Engineer: Our target is a SUF system NifU family Fe-S cluster assembly protein from a Hydrogenedentes bacterium: MADSRNLYEQVILDHNKNPRNYGKPAAADTIIDGLNPLCGDSFKIYVAFQNDVIECLHFEGDGCALSKASASLMTVLLEGKTREAALELEEALAAMLKSSPDTPVDESILGPLAAFSGVREYPTRIKCVMVAWQALAAAFSNRR

The starting design is a 69-residue minibinder: SEEDDQIFSMLKRAVDAALNGDPDEEFDRFFREYRRRFGGDEDEAEAADERDLLRILFRHAYRRRRRRQ

A model of the two together, with the target as the first chain:
Amino acid sequence: MADSRNLYEQVILDHNKNPRNYGKPAAADTIIDGLNPLCGDSFKIYVAFQNDVIECLHFEGDGCALSKASASLMTVLLEGKTREAALELEEALAAMLKSSPDTPVDESILGPLAAFSGVREYPTRIKCVMVAWQALAAAFSNRR
Amino acid sequence: SEEDDQIFSMLKRAVDAALNGDPDEEFDRFFREYRRRFGGDEDEAEAADERDLLRILFRHAYRRRRRRQ
Repeated sequence: MADSRNLYEQVILDHNKNPRNYGKPAAADTIIDGLNPLCGDSFKIYVAFQNDVIECLHFEGDGCALSKASASLMTVLLEGKTREAALELEEALAAMLKSSPDTPVDESILGPLAAFSGVREYPTRIKCVMVAWQALAAAFSNRR
Repeated sequence: SEEDDQIFSMLKRAVDAALNGDPDEEFDRFFREYRRRFGGDEDEAEAADERDLLRILFRHAYRRRRRRQ
């Protein structure tokens, strides 16, 4: 097996080819729409909670390879997390993507998301990585 | 998978070559070979989309390797 750092790129490519948690689930508490008007990505995100924990997270829609891989990975990483932990991870991803391409990435926090760091050299594609995350974060921030 | 292992072996070789050469040329060479081995009936837009994803992953790996030097 390659070392774990080389595997992060492989994880992202796999999530594009084989999206996890794709399609409408049997039940959802919340349906969130995500749209990137610059590239036309359009997603629905389905969330089911048990108390404050994300028990189920699914997505479906039309998107570019970057947005599909990012959304798929999001569903896997956030399952079992609280709303607060989800918002914290979204914030960490956004901060990394806004940093200079020359700034080293902290893989201990971001895990496989760190391999998206190459998008920093292509700023117009950052939204593709972030569309599902931003939609989720907005919905979670408006929760009462 | 076996295919994913082959793809990432090719990517690693392209990154290694890029450290001693031109990363844009080495990525382009990698992507042509990738399309030859694993490409199907994808239209131009689908191929360009996949190219963008692979380029993002290549740039991450390349910058990580450069920092080790």

How does it sit?

Analyst: Every structure and outcome here is a computed prediction, untested by experiment. Binder helix 3 supplies most of the interface. Its Leu53, Ile56 and Leu57 cover a largely nonpolar target patch that includes Ile12, Ala65, Leu66, Ala115 and Val119, while its Asp52 and Arg59 pair with target Arg125 and Glu121. Binder helix 1 lies along the target helix carrying Gln10, Leu13 and Lys17.

Engineer: Would dropping I7A from the panel mean missing a better binder?

Analyst: No, predicted binding is about the same. Binder Ile7 rests against target Leu13, and the shorter alanine gives up that contact. It may be dispensable, or offset by a new hydrogen bond from binder Tyr34 to target Lys17. The starting sequence remains the working design.

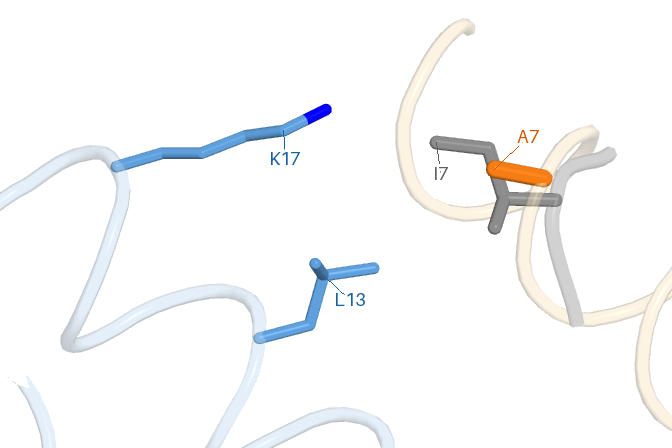
I7A near target Leu13 and Lys17, with the old side chain gray, the new one orange and target residues blue. The close-ups each come from a single predicted structure, whose polar contacts are dashed; the discussion ignores those that don't recur across predictions.

Engineer: What's the likely effect of H60D?

Analyst: A predicted loss in binding, so histidine stays. Binder His60, in helix 3, touches target Glu9, Ala114 and Ala115 and hydrogen-bonds to Ser117 and the Ala114 backbone. Aspartate gains a salt bridge to target Arg5, but loses Ala114 and puts negative charge beside Glu9, which probably costs more.

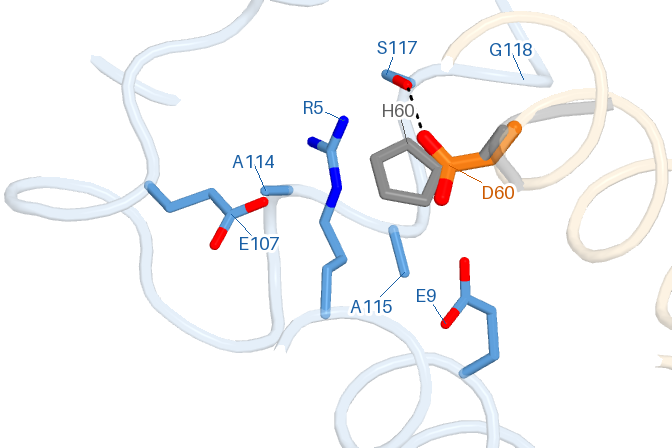
H60D with target Arg5, Glu9, Ala114 and Ser117.

Engineer: What's the binding verdict on F8R/D49Y/L53E?

Analyst: Unfavorable: far weaker predicted binding, so it is discarded. Binder Phe8 normally covers target Glu9, Gln10 and Leu13, while binder Asp49 and Leu53 meet target Ala65. The variant cannot be placed reliably, so its contacts are unknown. Charging two nonpolar packing positions is a plausible cause, but no mutation is isolated.

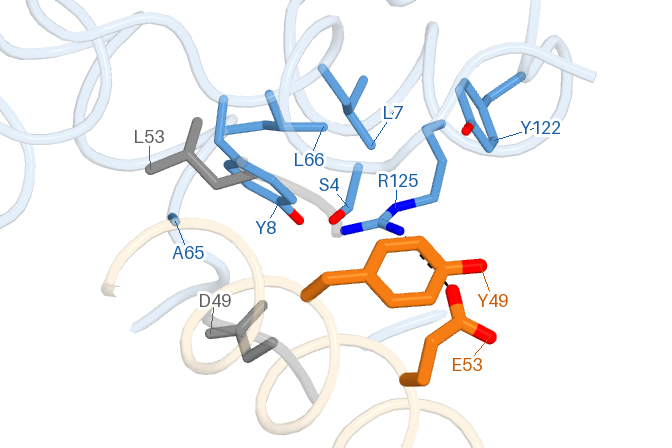
D49Y and L53E with target Ala65, Leu66 and Arg125.

Engineer: True or false: L54R makes this a weaker binder.

Analyst: True, it is predicted to be much weaker, so leucine stays. Both side chains reach from binder helix 3 to target Leu13, but with arginine the binder shifts and its helix 1 contacts rearrange. A long, charged group may be hard to accommodate against that leucine.

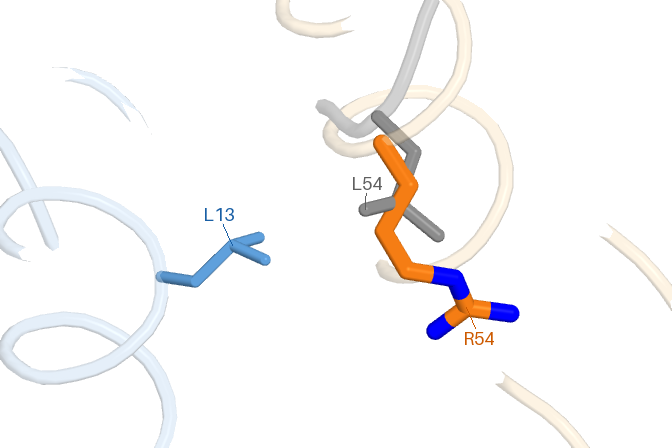
L54R beside target Leu13.

Engineer: Does I7K/I56V/L57F weaken or strengthen binding?

Analyst: It weakens modelled binding and is set aside. Binder Lys7 still touches target Leu13 but brings positive charge near target Lys17. Binder Val56 keeps isoleucine's partners with less bulk, and Phe57 trades target Glu9 for Leu13 and Phe116. Either repulsion or altered packing could be responsible.

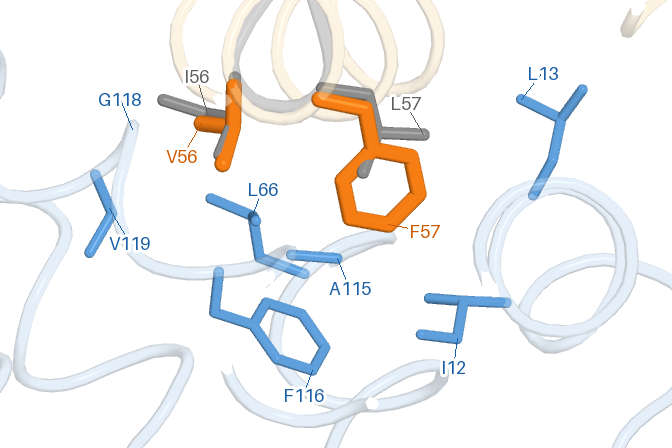
I56V and L57F with target Ile12, Leu13, Leu66 and Phe116.

Engineer: How does I7W/R59N/H60L compare with the working design in affinity?

Analyst: It falls far short in predicted affinity and is not kept. Binder Trp7 spreads onto target Glu9 and Gln10, but binder Asn59 exchanges the salt bridge with target Glu121 for a hydrogen bond to Tyr122. Binder Leu60 cannot make histidine's hydrogen bonds. The polar losses may outweigh the added packing.

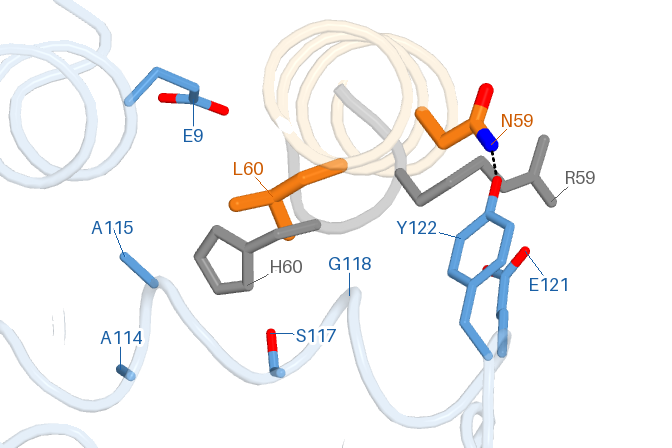
H60L and R59N with target Ala114, Ser117, Glu121 and Tyr122.

Engineer: Would I miss a better binder by dropping D5F/F8T/H60K?

Analyst: No, drop it; computed binding declines sharply. Binder Phe5 loses aspartate's hydrogen bond to target Gln10, and binder Thr8 no longer reaches target Leu13. Binder Lys60 pairs with target Glu9 and Glu107 but abandons Ala114 and Ser117. The new salt bridges apparently cannot cover the combined losses.

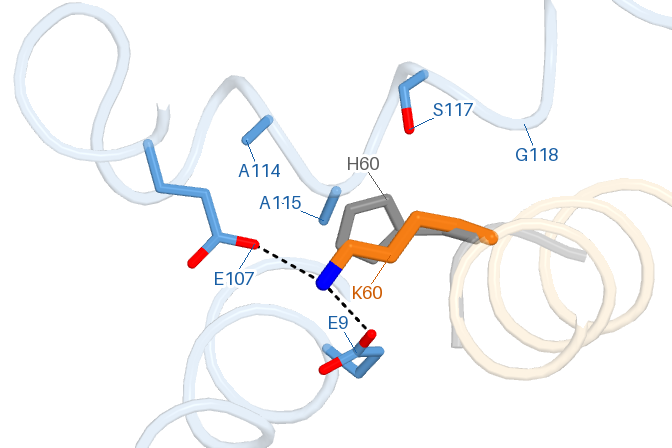
H60K with target Glu9, Glu107 and Ala115.

Engineer: What effect is H60Y likely to have?

Analyst: A predicted gain in binding, making this the working design. Binder Tyr60 gives up histidine's hydrogen bonds but keeps its packing against target Glu9, Ala114 and Ala115, adds Tyr8 and hydrogen-bonds to Glu107. The larger ring seems to preserve the fit while reaching new partners. Binder Leu53 and Leu57 also pick up target Leu66 and Leu13, respectively, though some contacts elsewhere disappear.

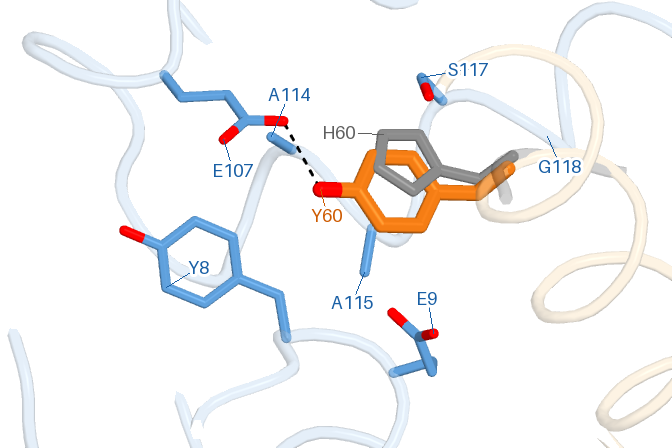
H60Y with target Tyr8, Glu9, Glu107 and Ala114.

Engineer: What's the verdict on D4P/E50M/R55A?

Analyst: Favorable: stronger predicted binding, and all three join the working design. Binder Asp4 sits near the like-charged target Asp14. Proline, often tolerated at the start of a helix, removes that charge and nestles against target Leu13, Asp14 and Lys17. In binder helix 3, Met50 only grazes the target, where glutamate has no lasting contact, and Ala55 retains arginine's contact with target Tyr122. Relieved repulsion is plausible, but the credit belongs to the set.

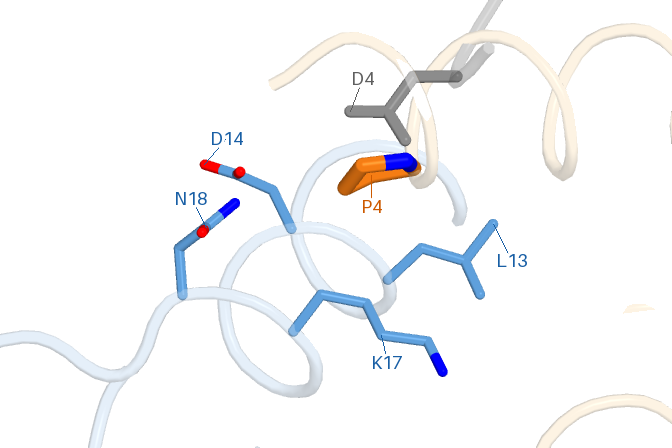
D4P with target Leu13, Asp14 and Lys17.

Engineer: True or false: D43G weakens binding.

Analyst: False; predicted binding barely shifts, and aspartate stays. Binder position 43 lies in a loop where neither residue holds onto the target, which probably explains the indifference.

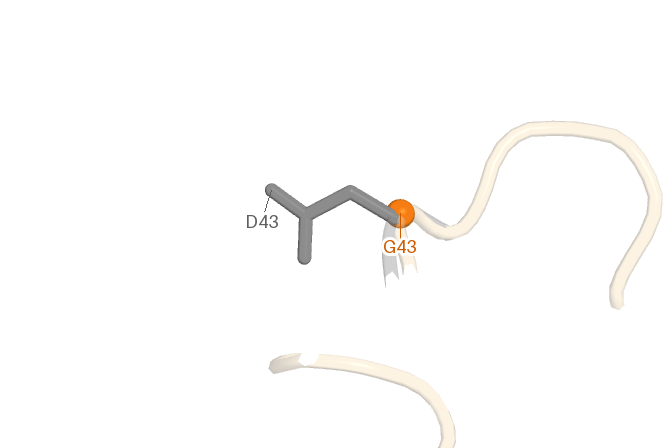
D43G, with no target residue close enough to draw.

Engineer: Does R68H weaken or strengthen binding?

Analyst: Neither; modelled binding is steady, so arginine remains. Binder Arg68, at the end of helix 3, pairs with target Asp3 but also sits near the positive target Arg5. Histidine loses both the attraction and the repulsion, which may roughly cancel.

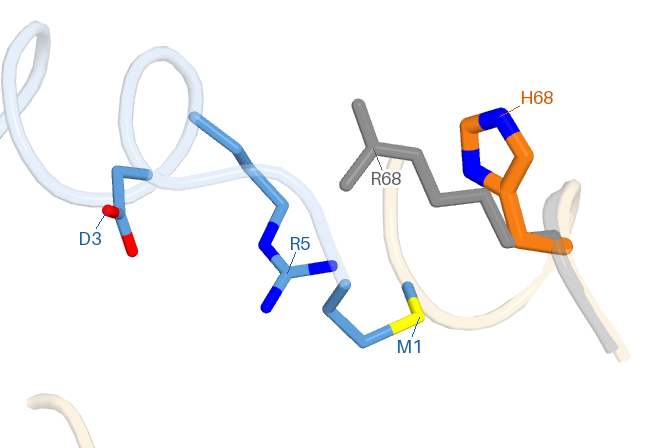
R68H with target Met1, Asp3 and Arg5.

Engineer: How does the affinity of D5R/F8V/R32E compare with the working design?

Analyst: It is predicted to match closely and is not adopted. Binder Arg5 leans on target Gln10 in place of aspartate's hydrogen bond. Binder Val8 keeps target Glu9 and Gln10 but loses Leu7. Binder position 32, in helix 2, stays out of the interface. In this combination, position 8 apparently needs no ring.

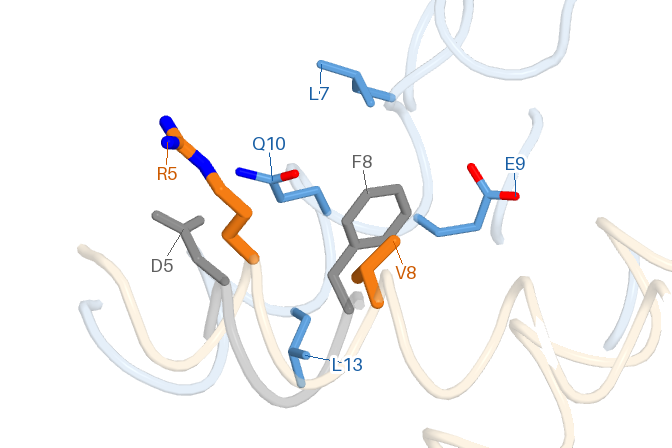
F8V and D5R with target Leu7, Glu9 and Gln10.

Engineer: If I leave out F8Y/I56M/L57D, do I miss a better binder?

Analyst: No, leave it out; predicted binding falls steeply. Binder Tyr8 loses target Leu7, and binder Met56 loses target Phe116 and Gly118 while reaching Arg125. Binder Asp57 hydrogen-bonds to the backbone of target Ile12 and Leu13 but lacks leucine's contact with Ala115. Burying a charge there is probably costly, although the other mutations may contribute.

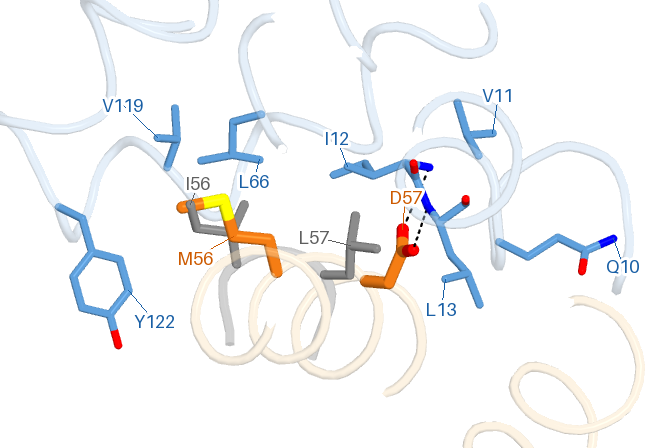
I56M and L57D with target Ile12, Leu13, Leu66 and Val119.

Engineer: What's the likely effect of E3D/L53I/R68E?

Analyst: A loss in expected binding, so none is kept. The shorter binder Asp3 loses the salt bridge to target Lys17. Binder Ile53 keeps leucine's partners with different branching, and binder Glu68 pairs with target Arg5 instead of target Asp3. The lost Lys17 bridge may matter, but the contacts do not settle the cause.

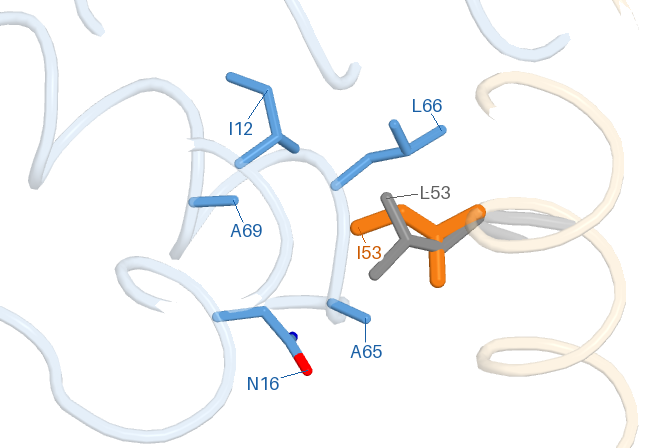
L53I with target Asn16, Ala65 and Leu66.

Engineer: What's the binding verdict on K12R?

Analyst: Indifferent: no real predicted change, so lysine stays. In the working design, binder Lys12 in helix 1 has no stable target partner, and the similarly charged arginine finds none either.

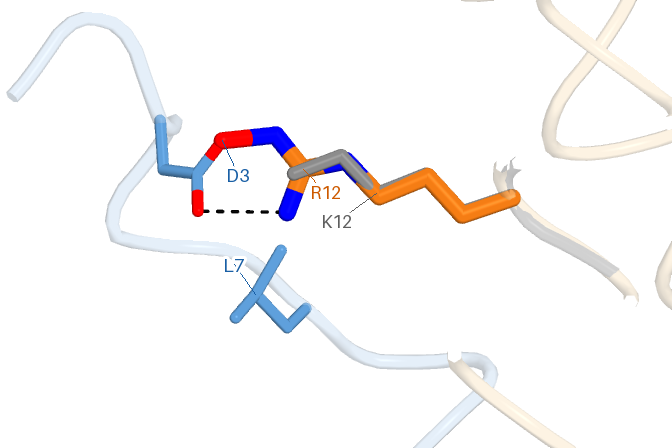
K12R with target Asp3 and Leu7.

Engineer: True or false: L53Y makes the binder weaker.

Analyst: False; computed binding hardly moves, and leucine is retained. Binder Tyr53 keeps target Asn16, Ala65 and Leu66, adds Ile12 and Leu13, and hydrogen-bonds to the Ile12 backbone. Meanwhile, binder Asp49, Asp52 and Ile56 each lose some packing, so making room for the ring may offset its gains.

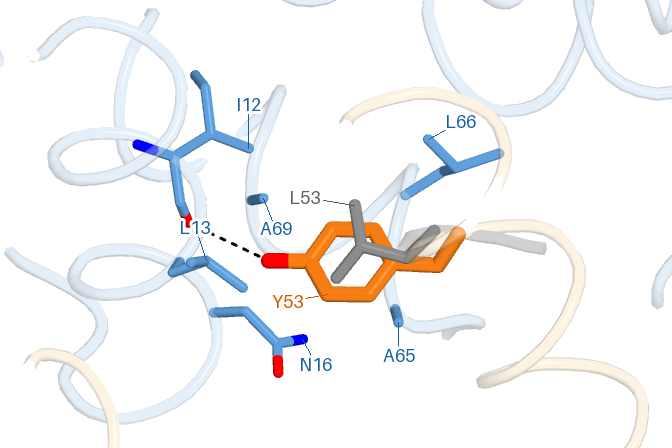
L53Y with target Ile12, Leu13, Asn16 and Leu66.

Engineer: Does M50W/D52N/R59I weaken or strengthen binding?

Analyst: It greatly weakens predicted binding and is rejected. Binder Trp50 gains packing against target Leu13 and Lys17, but neutral binder Asn52 and Ile59 lose the salt bridges to target Arg125 and Glu121. Binder Asp49 loses its bridge to Arg125 too. This suggests the charge pairs matter as a group.

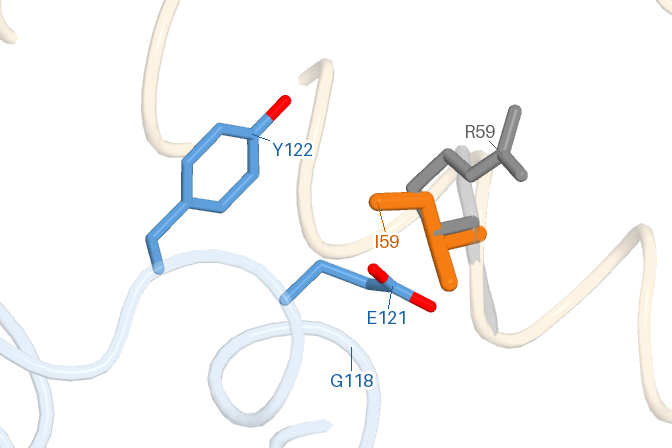
R59I with target Gly118, Glu121 and Tyr122.

Engineer: How does I7K/Y34F/L57D compare with the working design?

Analyst: Its predicted affinity falls far short, so it is discarded. In the working design, binder Ile7 and Leu57 both touch target Leu13, and binder Tyr34, in helix 2, brushes target Lys17. The variant has no dependable placement to compare. Both variants containing L57D fare badly, consistent with a need for nonpolar packing there, though neither isolates it.

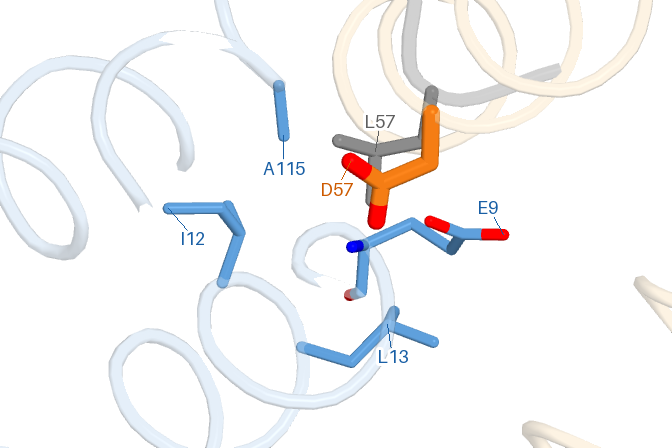
L57D, with the variant laid onto the working design's pose, beside target Glu9, Ile12, Leu13 and Ala115.

Engineer: Would dropping R63P mean missing a better binder?

Analyst: No, it is predicted to bind about equally well, so arginine stays. Binder Arg63 contacts target Pro101 and forms salt bridges with Asp102 and Glu121. Proline loses all of these and could strain helix 3. Binder Glu3 and Glu42 add contacts with target Lys17, but the contacts do not clearly explain this tolerance.

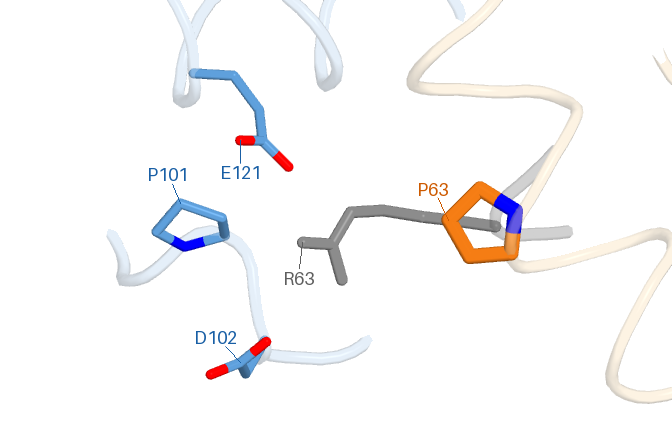
R63P with target Pro101, Asp102 and Glu121.

Engineer: Which design is best overall?

Analyst: D4P/E50M/R55A/H60Y, which has a confidently modelled interface and is predicted to bind far better than the start: SEEPDQIFSMLKRAVDAALNGDPDEEFDRFFREYRRRFGGDEDEAEAADMRDLLAILFRYAYRRRRRRQ

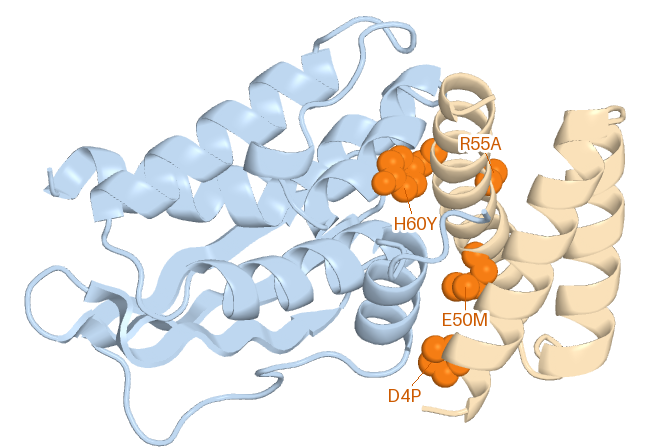
The final complex, with the target pale blue, the binder pale orange and the side chains of D4P/E50M/R55A/H60Y as orange spheres.

Engineer: What does this target want from a binder?

Analyst: The predictions favor a nonpolar face on binder helix 3, built from Leu53, Leu54, Ile56 and Leu57, with tyrosine tolerated at 53. At binder position 60 they favor tyrosine, whose ring packs while its hydroxyl reaches target Glu107. Around that core, they support acidic binder residues at 49 and 52 facing target Arg125, and arginine at 59 facing target Glu121, though this evidence comes from combined mutations. Binder Pro4, Met50 and Ala55 are favored as a set.

The single mutations at binder positions 7, 12, 43, 63 and 68 make little predicted difference. The predictions argue against charged residues in the nonpolar face, aspartate at binder position 60 beside target Glu9, and trading the salt bridges at binder positions 52 and 59 for extra packing.